Nanobody changes at the surface of an arthropod methenyltetrahydrofolate cyclohydrolase

Target sequence: MAAKVISGTEVARSIENDLRQQVSEMRRLSASFQPRMAIVQVGGREDSNVYIRMKLKAAENIGILAEHIKLPRDCTQPELLTKLAALNDSPLVHGIIVQMPVDSIHSMDAHLITDAVSPQKDIDGYNDHD

Starting nanobody: QVQLVESGGGSVQAGGSLRLSCAASGVIFITYEMGWFRQAPGKQREFVAAITGRSGKAYYADSVKGRFTITRDNAKNTMYLQMDSLKPEDTAVYYCNADYAGGLSSGEKYWGQGTQVTVSS

Computed backbone of the complex, before any changes:
């Protein structure tokens, strides 16, 4: 295979276009088909809010229902892990993004948190499970 | 008309055991993350344990790990908290919580009325 050197932005747009076409076709085949994703945020950092709005818009553009799940700043690590496990477990949720960094008054292990997302649902690619 | 009804609270000596139950009605139980929180007099409500619906994965606060076991029986729409090696510090009102595990609309959280647990030294 010849190597293709393109920008990260061009790769992202190519993937987005492919996904939009795939989603549109699957919805034509089944009216009940609705891809869904969750963006989990702990706290409310302003810079994270901008990034989340961009992700929500991108999901809308490709026909994905995106839900912004806000957890308070006093959320503990077991509570966050429980929410992620529940999202992994749900047949209604097809993708999960944990907005990093977490904005909590409690110390949290970023690697443990990002690794808690099922590889099959990990949109941002934070975990290394392959 | 979702209802969560806790039972099994009471008084026990330190080192003893209690089993709390939370019966749920008006929901598709397996779609809910179930949990226990507690609140002692003069303290903030704190997370104790939670269990996912379909896979049954359990998570615990550090203060109760190894002593408490959360389980659920999806056929009976009931969640349990087995509390062993109880300490006076475990004295609190224990609340059952149901949180919709779909994650797509975070507004569906339900709470029980609470059950008192008292551990005397």
């Amino acid at each position: 295979m010849a190597a293709k050197v393109i920008s990260g932005t061009e790769v992202a747009r190519s993937i987005e276009n492919d996904l939009r076409q795939q989603v549109s076709e699957m919805r034509r085949l089944s009216a009940s088909f609705q891809p869904r994703m969750a963006i989990v945020q702990v706290g409310g950092r302003e810079d994270s809010n901008v990034y989340i709005r961009m992700k929500l818009k991108a999901a809308e553009n490709i026909g994905i229902l995106a839900e912004h799940i806000k957890l308070p700043r006093d959320c503990t690590q077991p509570e966050l892990l429980t929410k992620l496990a529940a999202l992994n477990d749900s047949p209604l949720v097809h993708g999960i993004i944990v907005q990093m960094p977490v904005d909590s008054i409690h110390s949290m292990d970023a690697h443990l948190i990002t690794d808690a997302v099922s590889p099959q649902k990990d949109i941002d690619g934070y975990n290394d499970h392959d | 008309q979702v209802q969560l009804v806790e039972s099994g609270g009471g008084s026990v000596q330190a080192g003893g055991s209690l089993r709390l139950s939370c019966a749920a009605s008006g929901v598709i139980f397996i779609t809910y993350e179930m949990g226990w929180f507690r609140q002692a007099p003069g303290k903030q409500r704190e997370f104790v344990a939670a269990i996912t619906g379909r896979s049954g994965k359990a998570y615990y606060a550090d203060s109760v790990k190894g002593r408490f076991t959360i389980t659920r029986d999806n056929a009976k729409n009931t969640m349990y908290l087995q509390m062993d090696s109880l300490k006076p510090e475990d004295t609190a009102v224990y609340y059952c919580n149901a949180d919709y595990a779909g994650g797509l609309s975070s507004g569906e959280k339900y709470w029980g009325q609470g059950t008192q647990v008292t551990v005397s030294s």

The site on the cyclohydrolase centered on a helix running from Pro78 to Asp89. The nanobody's framework and CDR2 lay along it, while CDR3 paired Asp99 with target Lys83 and reached target Arg36 on a strand. Residues are numbered sequentially along each chain, without an antibody numbering scheme, and belong to the nanobody unless marked as the target's. All structures and binding outcomes here were computed, and none was measured.

1. The first mutant was Leu104Arg, in CDR3, where the leucine lay against target Arg36. Its complex was predicted to form far less readily than the starting one. No reliable binding mode emerged. Replacing a hydrophobic contact with a positive charge beside another arginine may have been costly in this version of the loop.

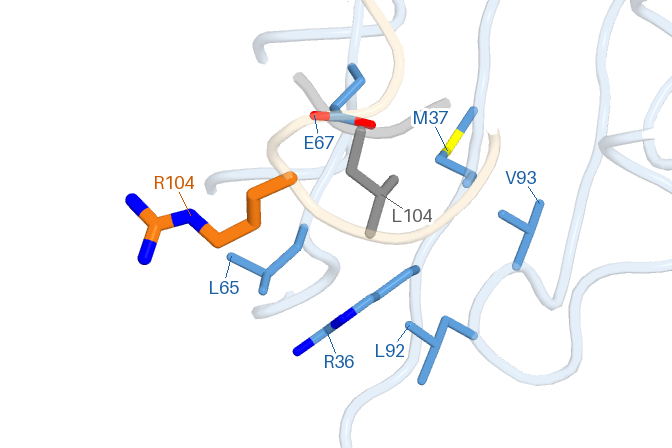
Leu104Arg near target Arg36, Glu67 and Val93, with the old side chain gray, the new one orange and target residues blue. The close-ups each come from a single predicted structure, whose polar contacts are dashed; only those that persist from model to model count as bonds in the text.

2. Glu33Ala shortened a CDR1 side chain that rested on target Thr82. The mutant was predicted to be affinity-enhancing and became the working design. Ala33 made no lasting contact, but Ser106 gained a backbone hydrogen bond to target Glu67. The glutamate had no salt-bridge partner on the target, so removing it may have spared the cost of partly burying a charge.

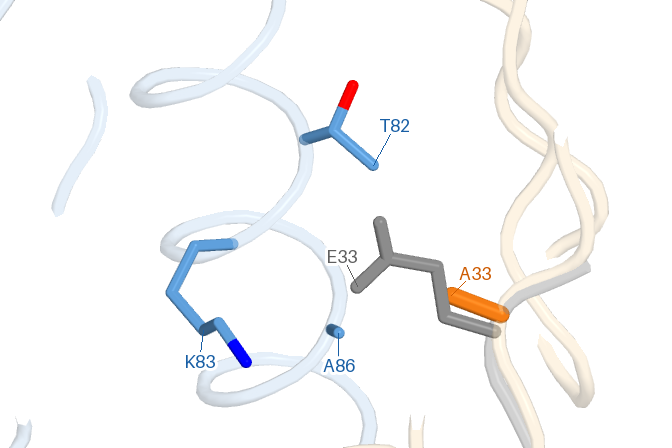
Glu33Ala beside target Thr82, Lys83 and Ala86.

3. In Ser55Thr/Tyr100Phe/Gly102Arg, the original serine hydrogen-bonded to target Asp89 through both backbone and side chain, the tyrosine grazed target Leu92, and the glycine brushed target Ala86 and Leu87. Predicted binding worsened sharply, and the nanobody could not be placed with confidence. Arginine may have been too large for the glycine's space, although the three changes could not be separated.

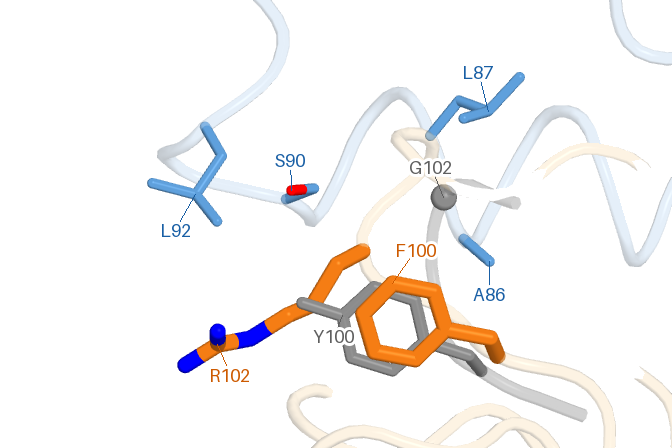
Gly102Arg and Tyr100Phe near target Ala86, Leu87 and Leu92.

4. Asp99Asn/Ala101Thr/Leu104Arg altered the salt-bridge partner of target Lys83, an alanine skimming target Ala86, and the leucine now touching target Arg36, Glu67 and Val93. Versus the working design, this was predicted to be a much weaker binder, with no dependable pose. Neutral asparagine cannot form the salt bridge, but Leu104Arg had already been harmful alone, so the bridge's worth remained unclear.

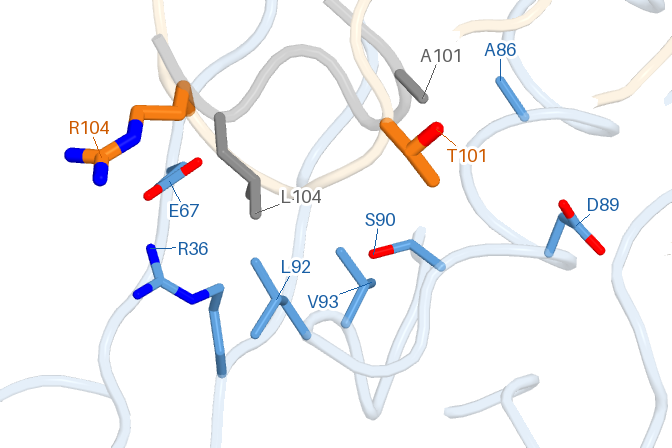
Leu104Arg and Ala101Thr with target Arg36, Glu67, Ala86 and Val93.

5. Ser55Asn changed only the CDR2 serine bonded to target Asp89. The complex was expected to form far less readily, and its arrangement was uncertain. Asparagine can also donate hydrogen bonds, so polarity was evidently not enough. The serine's small size and the position of its hydroxyl probably both mattered.

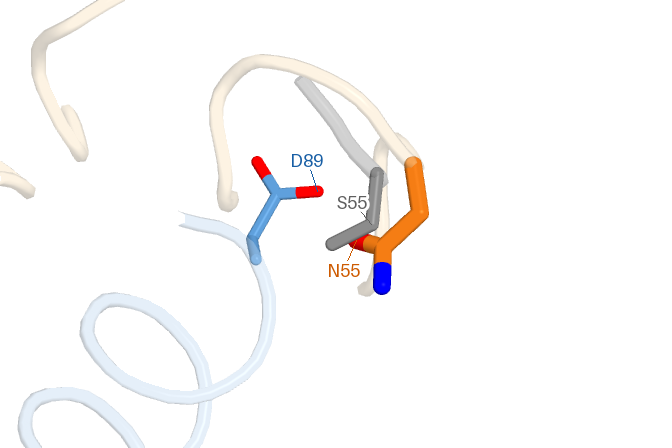
Ser55Asn beside target Asp89.

6. Arg54Trp/Ala101Ile/Gly102Met replaced an arginine touching target Asp89 and Pro91, and two small residues lightly touching the target helix around Ala86. The mutant was computed to be strongly affinity-lowering. Trp54 kept the backbone bond to target Asp89, Ile101 pressed on target Ala86, and Met102 reached target Arg36, Ala38, Glu67, Leu87 and Val93. However, the nanobody shifted, Tyr59 left target Leu81 and Thr82, and Ser106 lost its bond. The added bulk seemed to make new contacts at the expense of established ones.

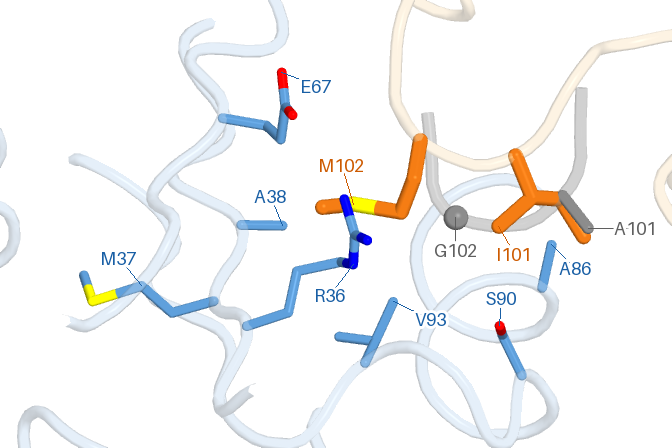
Gly102Met and Ala101Ile near target Arg36, Glu67, Ala86 and Val93, with the old binder laid onto the new pose.

7. Ser55Leu/Tyr59Lys/Gly102Ala changed the serine at target Asp89, the tyrosine covering target Leu81, Thr82 and Ala85, and the glycine by target Ala86 and Leu87. Modelled binding worsened greatly, leaving no credible pose. The loss of the serine hydroxyl, the exchange of an aromatic ring for a charge, or crowding at position 102 could each have contributed.

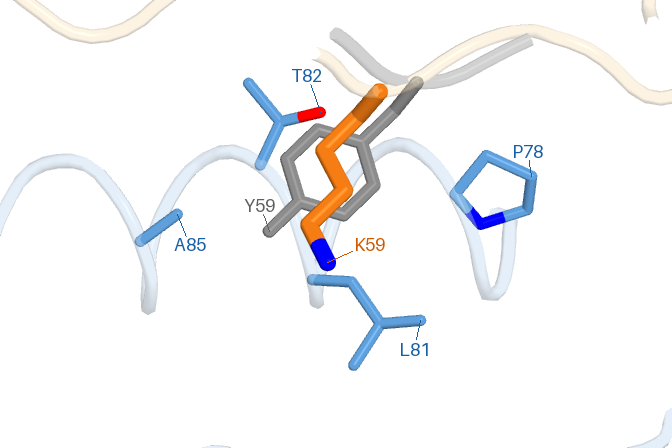
Tyr59Lys facing target Pro78, Leu81, Thr82 and Ala85.

8. Ser55Thr/Lys57Arg/Gly103Asp involved the same serine, a lysine with no persistent target contact, and a glycine lightly touching target Glu67, Ile69 and Lys83. The prediction was a weaker binder than the working design. Thr55 kept the backbone bond to target Asp89 but lost the side-chain bond, Arg57 stayed clear, and Asp103 only grazed target Glu67. The missing bond and the neighboring negative charges were both plausible costs.

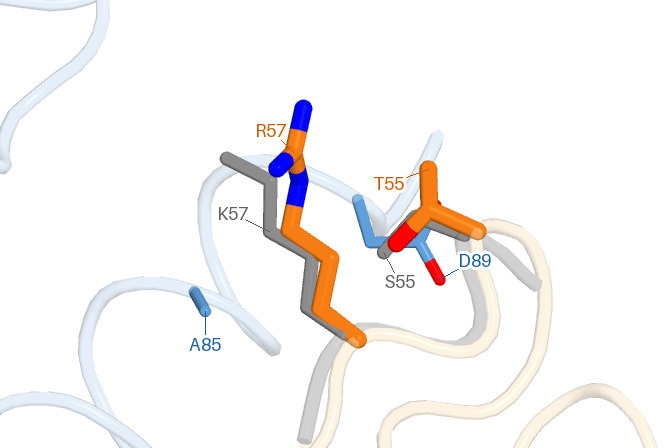
Ser55Thr and Lys57Arg near target Ala85 and Asp89.

9. Leu104Ile swapped the leucine against target Arg36, Glu67 and Val93 for its isomer. The complex was predicted to form about as readily, and the working design kept leucine. Ile104 still touched target Arg36 and made a backbone hydrogen bond to target Glu67, while Ala101 settled against target Ala86. These gains may have offset the lost contact with target Val93.

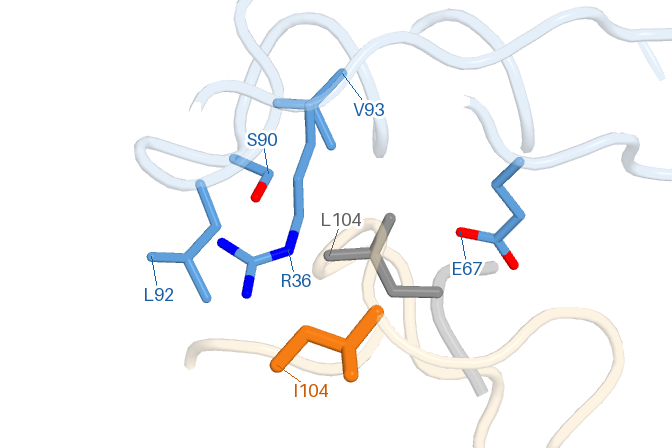
Leu104Ile among target Arg36, Glu67, Leu92 and Val93.

10. Arg54Glu/Ser55Thr/Tyr100Phe changed two CDR2 residues bonded to target Asp89 and the tyrosine at the edge of target Leu92. The mutant was modelled as strongly affinity-lowering, and no convincing complex was found. Glu54 would have brought a negative charge close to the aspartate, possibly compounding the loss of Ser55.

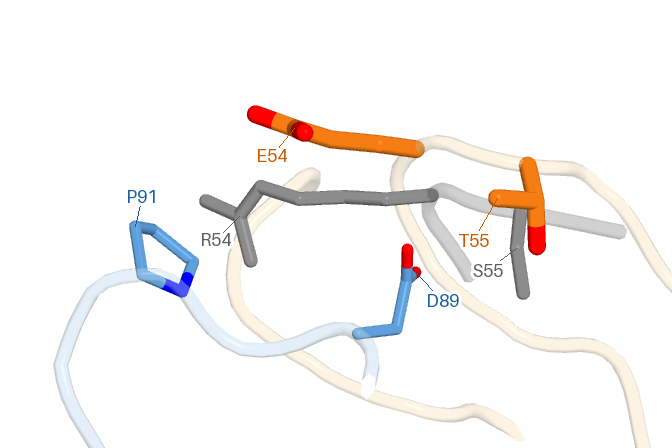
Arg54Glu and Ser55Thr beside target Asp89 and Pro91.

11. Arg54Gln/Gly103Leu/Leu104Arg replaced the arginine at target Asp89 and Pro91, the glycine skimming target Glu67, Ile69 and Lys83, and the leucine at target Arg36, Glu67 and Val93. Predicted binding improved, making this the working design. Leu103 took over the old leucine's partners and added target Leu87. Arg104 and Gly102 made backbone hydrogen bonds to target Lys83, Ser105 bonded to the backbone of target Lys70, and framework Phe37 met target Glu79. Gln54 retained its backbone bond, though Ser106 lost the one to target Glu67. Arginine at 104 was probably tolerable now because its neighbor supplied the hydrophobic contact, but no single change could take the credit.

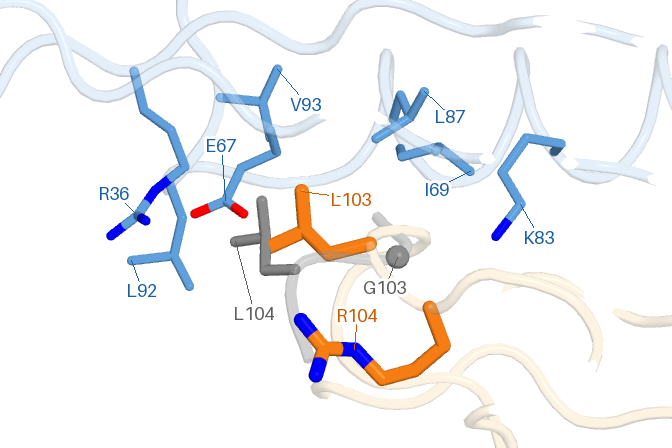
Gly103Leu and Leu104Arg with target Arg36, Glu67, Lys83, Leu87 and Val93.

12. Thr31Asn/Gln54Arg/Tyr100Phe changed a CDR1 threonine with no stable target contact, the glutamine at target Asp89, and the tyrosine now resting on target Leu92. This mutant was predicted to be the stronger binder, and it became the working design. Arg54 regained target Pro91, Gly53 added a backbone bond to target Asp89, Phe100 stayed on target Leu92, and Asn31 remained off the interface. A better seated CDR2 may have explained the gain. The result also suggested that Tyr100Phe had not been the main problem in mutants 3 and 10.

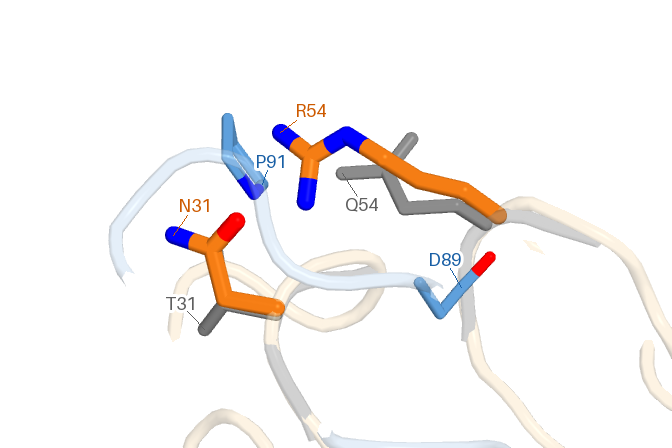
Gln54Arg and Thr31Asn, with target Asp89 and Pro91.

13. Ser55Lys/Ala101Ile/Arg104Tyr altered the serine at target Asp89, an alanine loosely bordered by target Ala86, Leu87, Ser90, Leu92 and Val93, and the arginine whose backbone bonded to target Lys83. The complex was expected to form much less readily. Lys55 kept the backbone bond but formed no salt bridge, and Tyr104 made no sustained contact. Ile101 pressed against target Ala86, Leu87 and Ser90, while Gly53, Phe100 and Gly102 lost their contacts. As in mutant 6, the isoleucine may have wedged neighboring residues out of place.

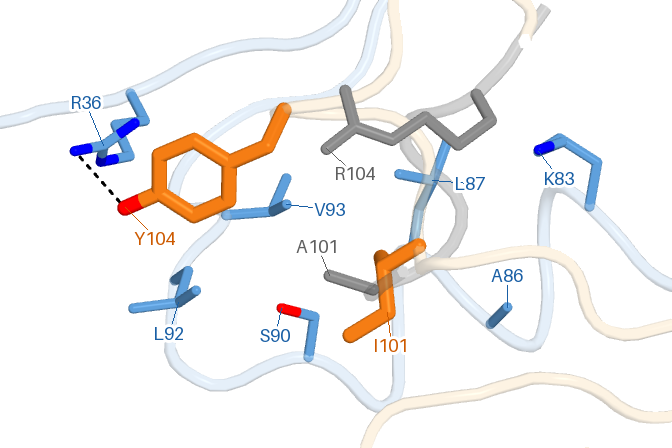
Ala101Ile and Arg104Tyr near target Lys83, Ala86, Leu87 and Ser90.

14. Ala33Trp/Leu103Met/Arg104Phe changed an alanine just reaching target Ala86, the leucine against target Arg36, Glu67, Leu87 and Val93, and the arginine at target Lys83. The prediction was strongly affinity-lowering, with no trustworthy pose. Tryptophan was a likely source of crowding, given the earlier benefit of shrinking position 33, but the CDR3 changes may also have hurt.

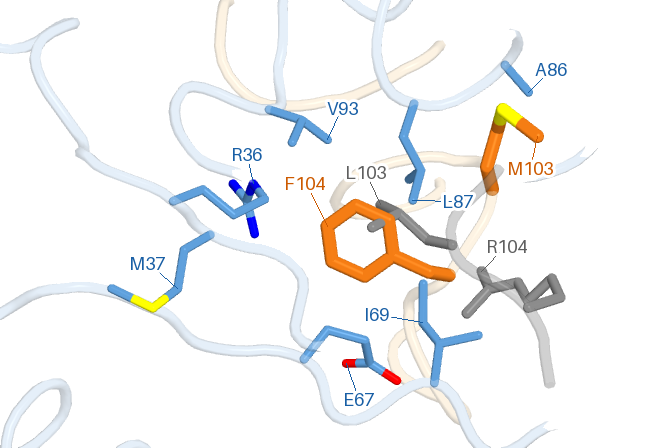
Leu103Met and Arg104Phe near target Arg36, Glu67, Leu87 and Val93.

15. Ser106Ile replaced a serine that shared a backbone-to-backbone hydrogen bond with target Lys70. Computed binding worsened. Ile106 lost that contact, Ser105 lost its bond to the same residue, and Gly102 and Arg104 let go of target Lys83, with Arg104 bonding to target Glu67 instead. Even a backbone contact can depend on the side chain, and the branched isoleucine probably favored a different loop shape.

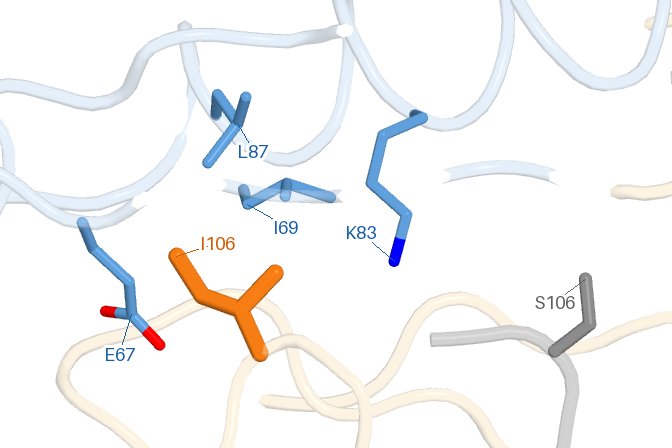
Ser106Ile with target Glu67, Ile69, Lys83 and Leu87, the old binder laid onto the new pose.

16. Gly53Arg put a side chain on a glycine whose backbone bonded to target Asp89. Versus the working design, the mutant was predicted to be the weaker binder. Arg53 found no lasting partner despite the nearby negative charge, and the nanobody shifted. Thr52 gained a bond to target Asp89, but Arg54 and Gly102 lost their backbone bonds and Phe100 left target Leu92. The CDR2 turn probably relied on glycine's compactness or conformational freedom.

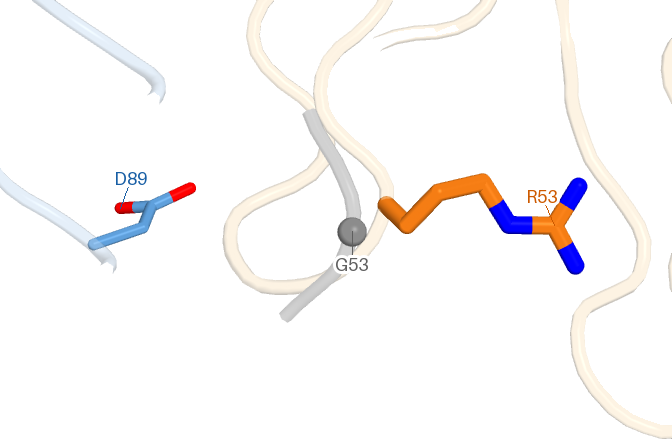
Gly53Arg beside target Asp89.

17. Ala50Val/Arg54Glu/Gly102Glu changed the alanine against target Thr82, the arginine at target Asp89 and Pro91, and the glycine bonded to target Lys83. The complex was predicted to form far less readily, and no well-defined pose remained. Repulsion between Glu54 and target Asp89 was again possible, as was crowding at the two small positions.

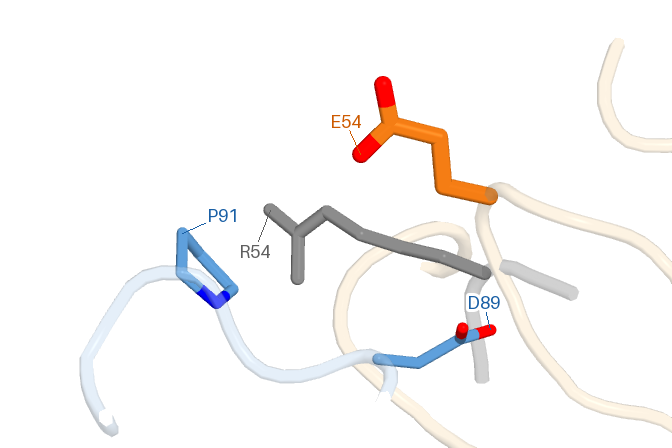
Arg54Glu near target Asp89 and Pro91.

18. Thr52Leu/Tyr59Phe/Gly102Asp replaced the threonine on target Ala85 and Ala86, the tyrosine on target Leu81, Thr82 and Ala85, and the glycine at target Lys83. The mutant was modelled as strongly affinity-lowering. Leu52 and Phe59 kept the old partners, and Leu52 also reached target Asp89. Asp102 touched target Leu92 instead of bonding to target Lys83, while Ala50, Gly53 and Phe100 lost their contacts. Either the larger leucine or the aspartate could have disturbed the close fit.

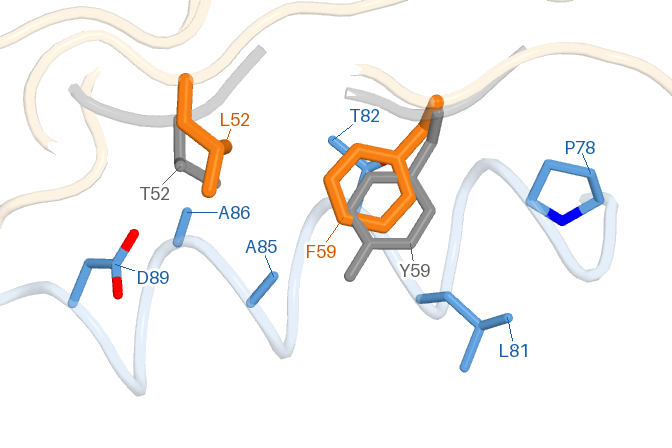
Thr52Leu and Tyr59Phe along target Leu81, Thr82, Ala85, Ala86 and Asp89.

The best design overall was mutant 12, carrying Thr31Asn/Glu33Ala/Tyr100Phe/Gly103Leu/Leu104Arg, with position 54 back at its original arginine. It was predicted to bind far better than the starting nanobody, with moderate confidence in the modelled interface.

Final nanobody: QVQLVESGGGSVQAGGSLRLSCAASGVIFINYAMGWFRQAPGKQREFVAAITGRSGKAYYADSVKGRFTITRDNAKNTMYLQMDSLKPEDTAVYYCNADFAGLRSSGEKYWGQGTQVTVSS

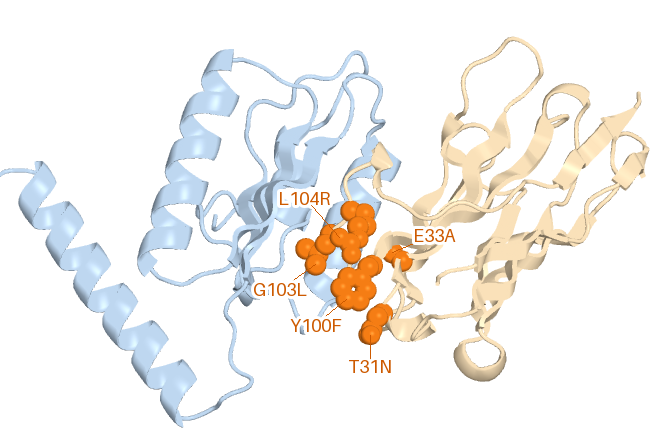
The final complex, with the target pale blue, the binder pale orange, and side chains that differ from the start shown as orange spheres.

Along the target helix, the predictions favored a close fit, with aromatic Phe37, Phe47 and Tyr59 covering the stretch from target Pro78 to Ala85, beside small residues at 33, 50 and 52. At target Asp89 they favored the backbone hydrogen bonds of Gly53, Arg54 and Ser55, together with the serine hydroxyl. Every mutant that replaced Ser55 fared worse.

In CDR3, the favored arrangement surrounded target Lys83 with the Asp99 salt bridge and backbone bonds from Gly102 and Arg104. It placed an aromatic ring on target Leu92, a leucine against target Leu87, Val93, Arg36 and Glu67, and serines 105 and 106 along target Lys70. Arginine at 104 did well only alongside Leu103.

The predictions disfavored arginine at 53 and isoleucine at 106. Glutamate at 54, larger residues at 101 and any replacement of Gly102 also accompanied losses, though only in combination with other changes. Overall, they favored a hydrophobic side chain at the patch around target Leu87 and Val93, and small residues wherever the nanobody's backbone had to approach the target.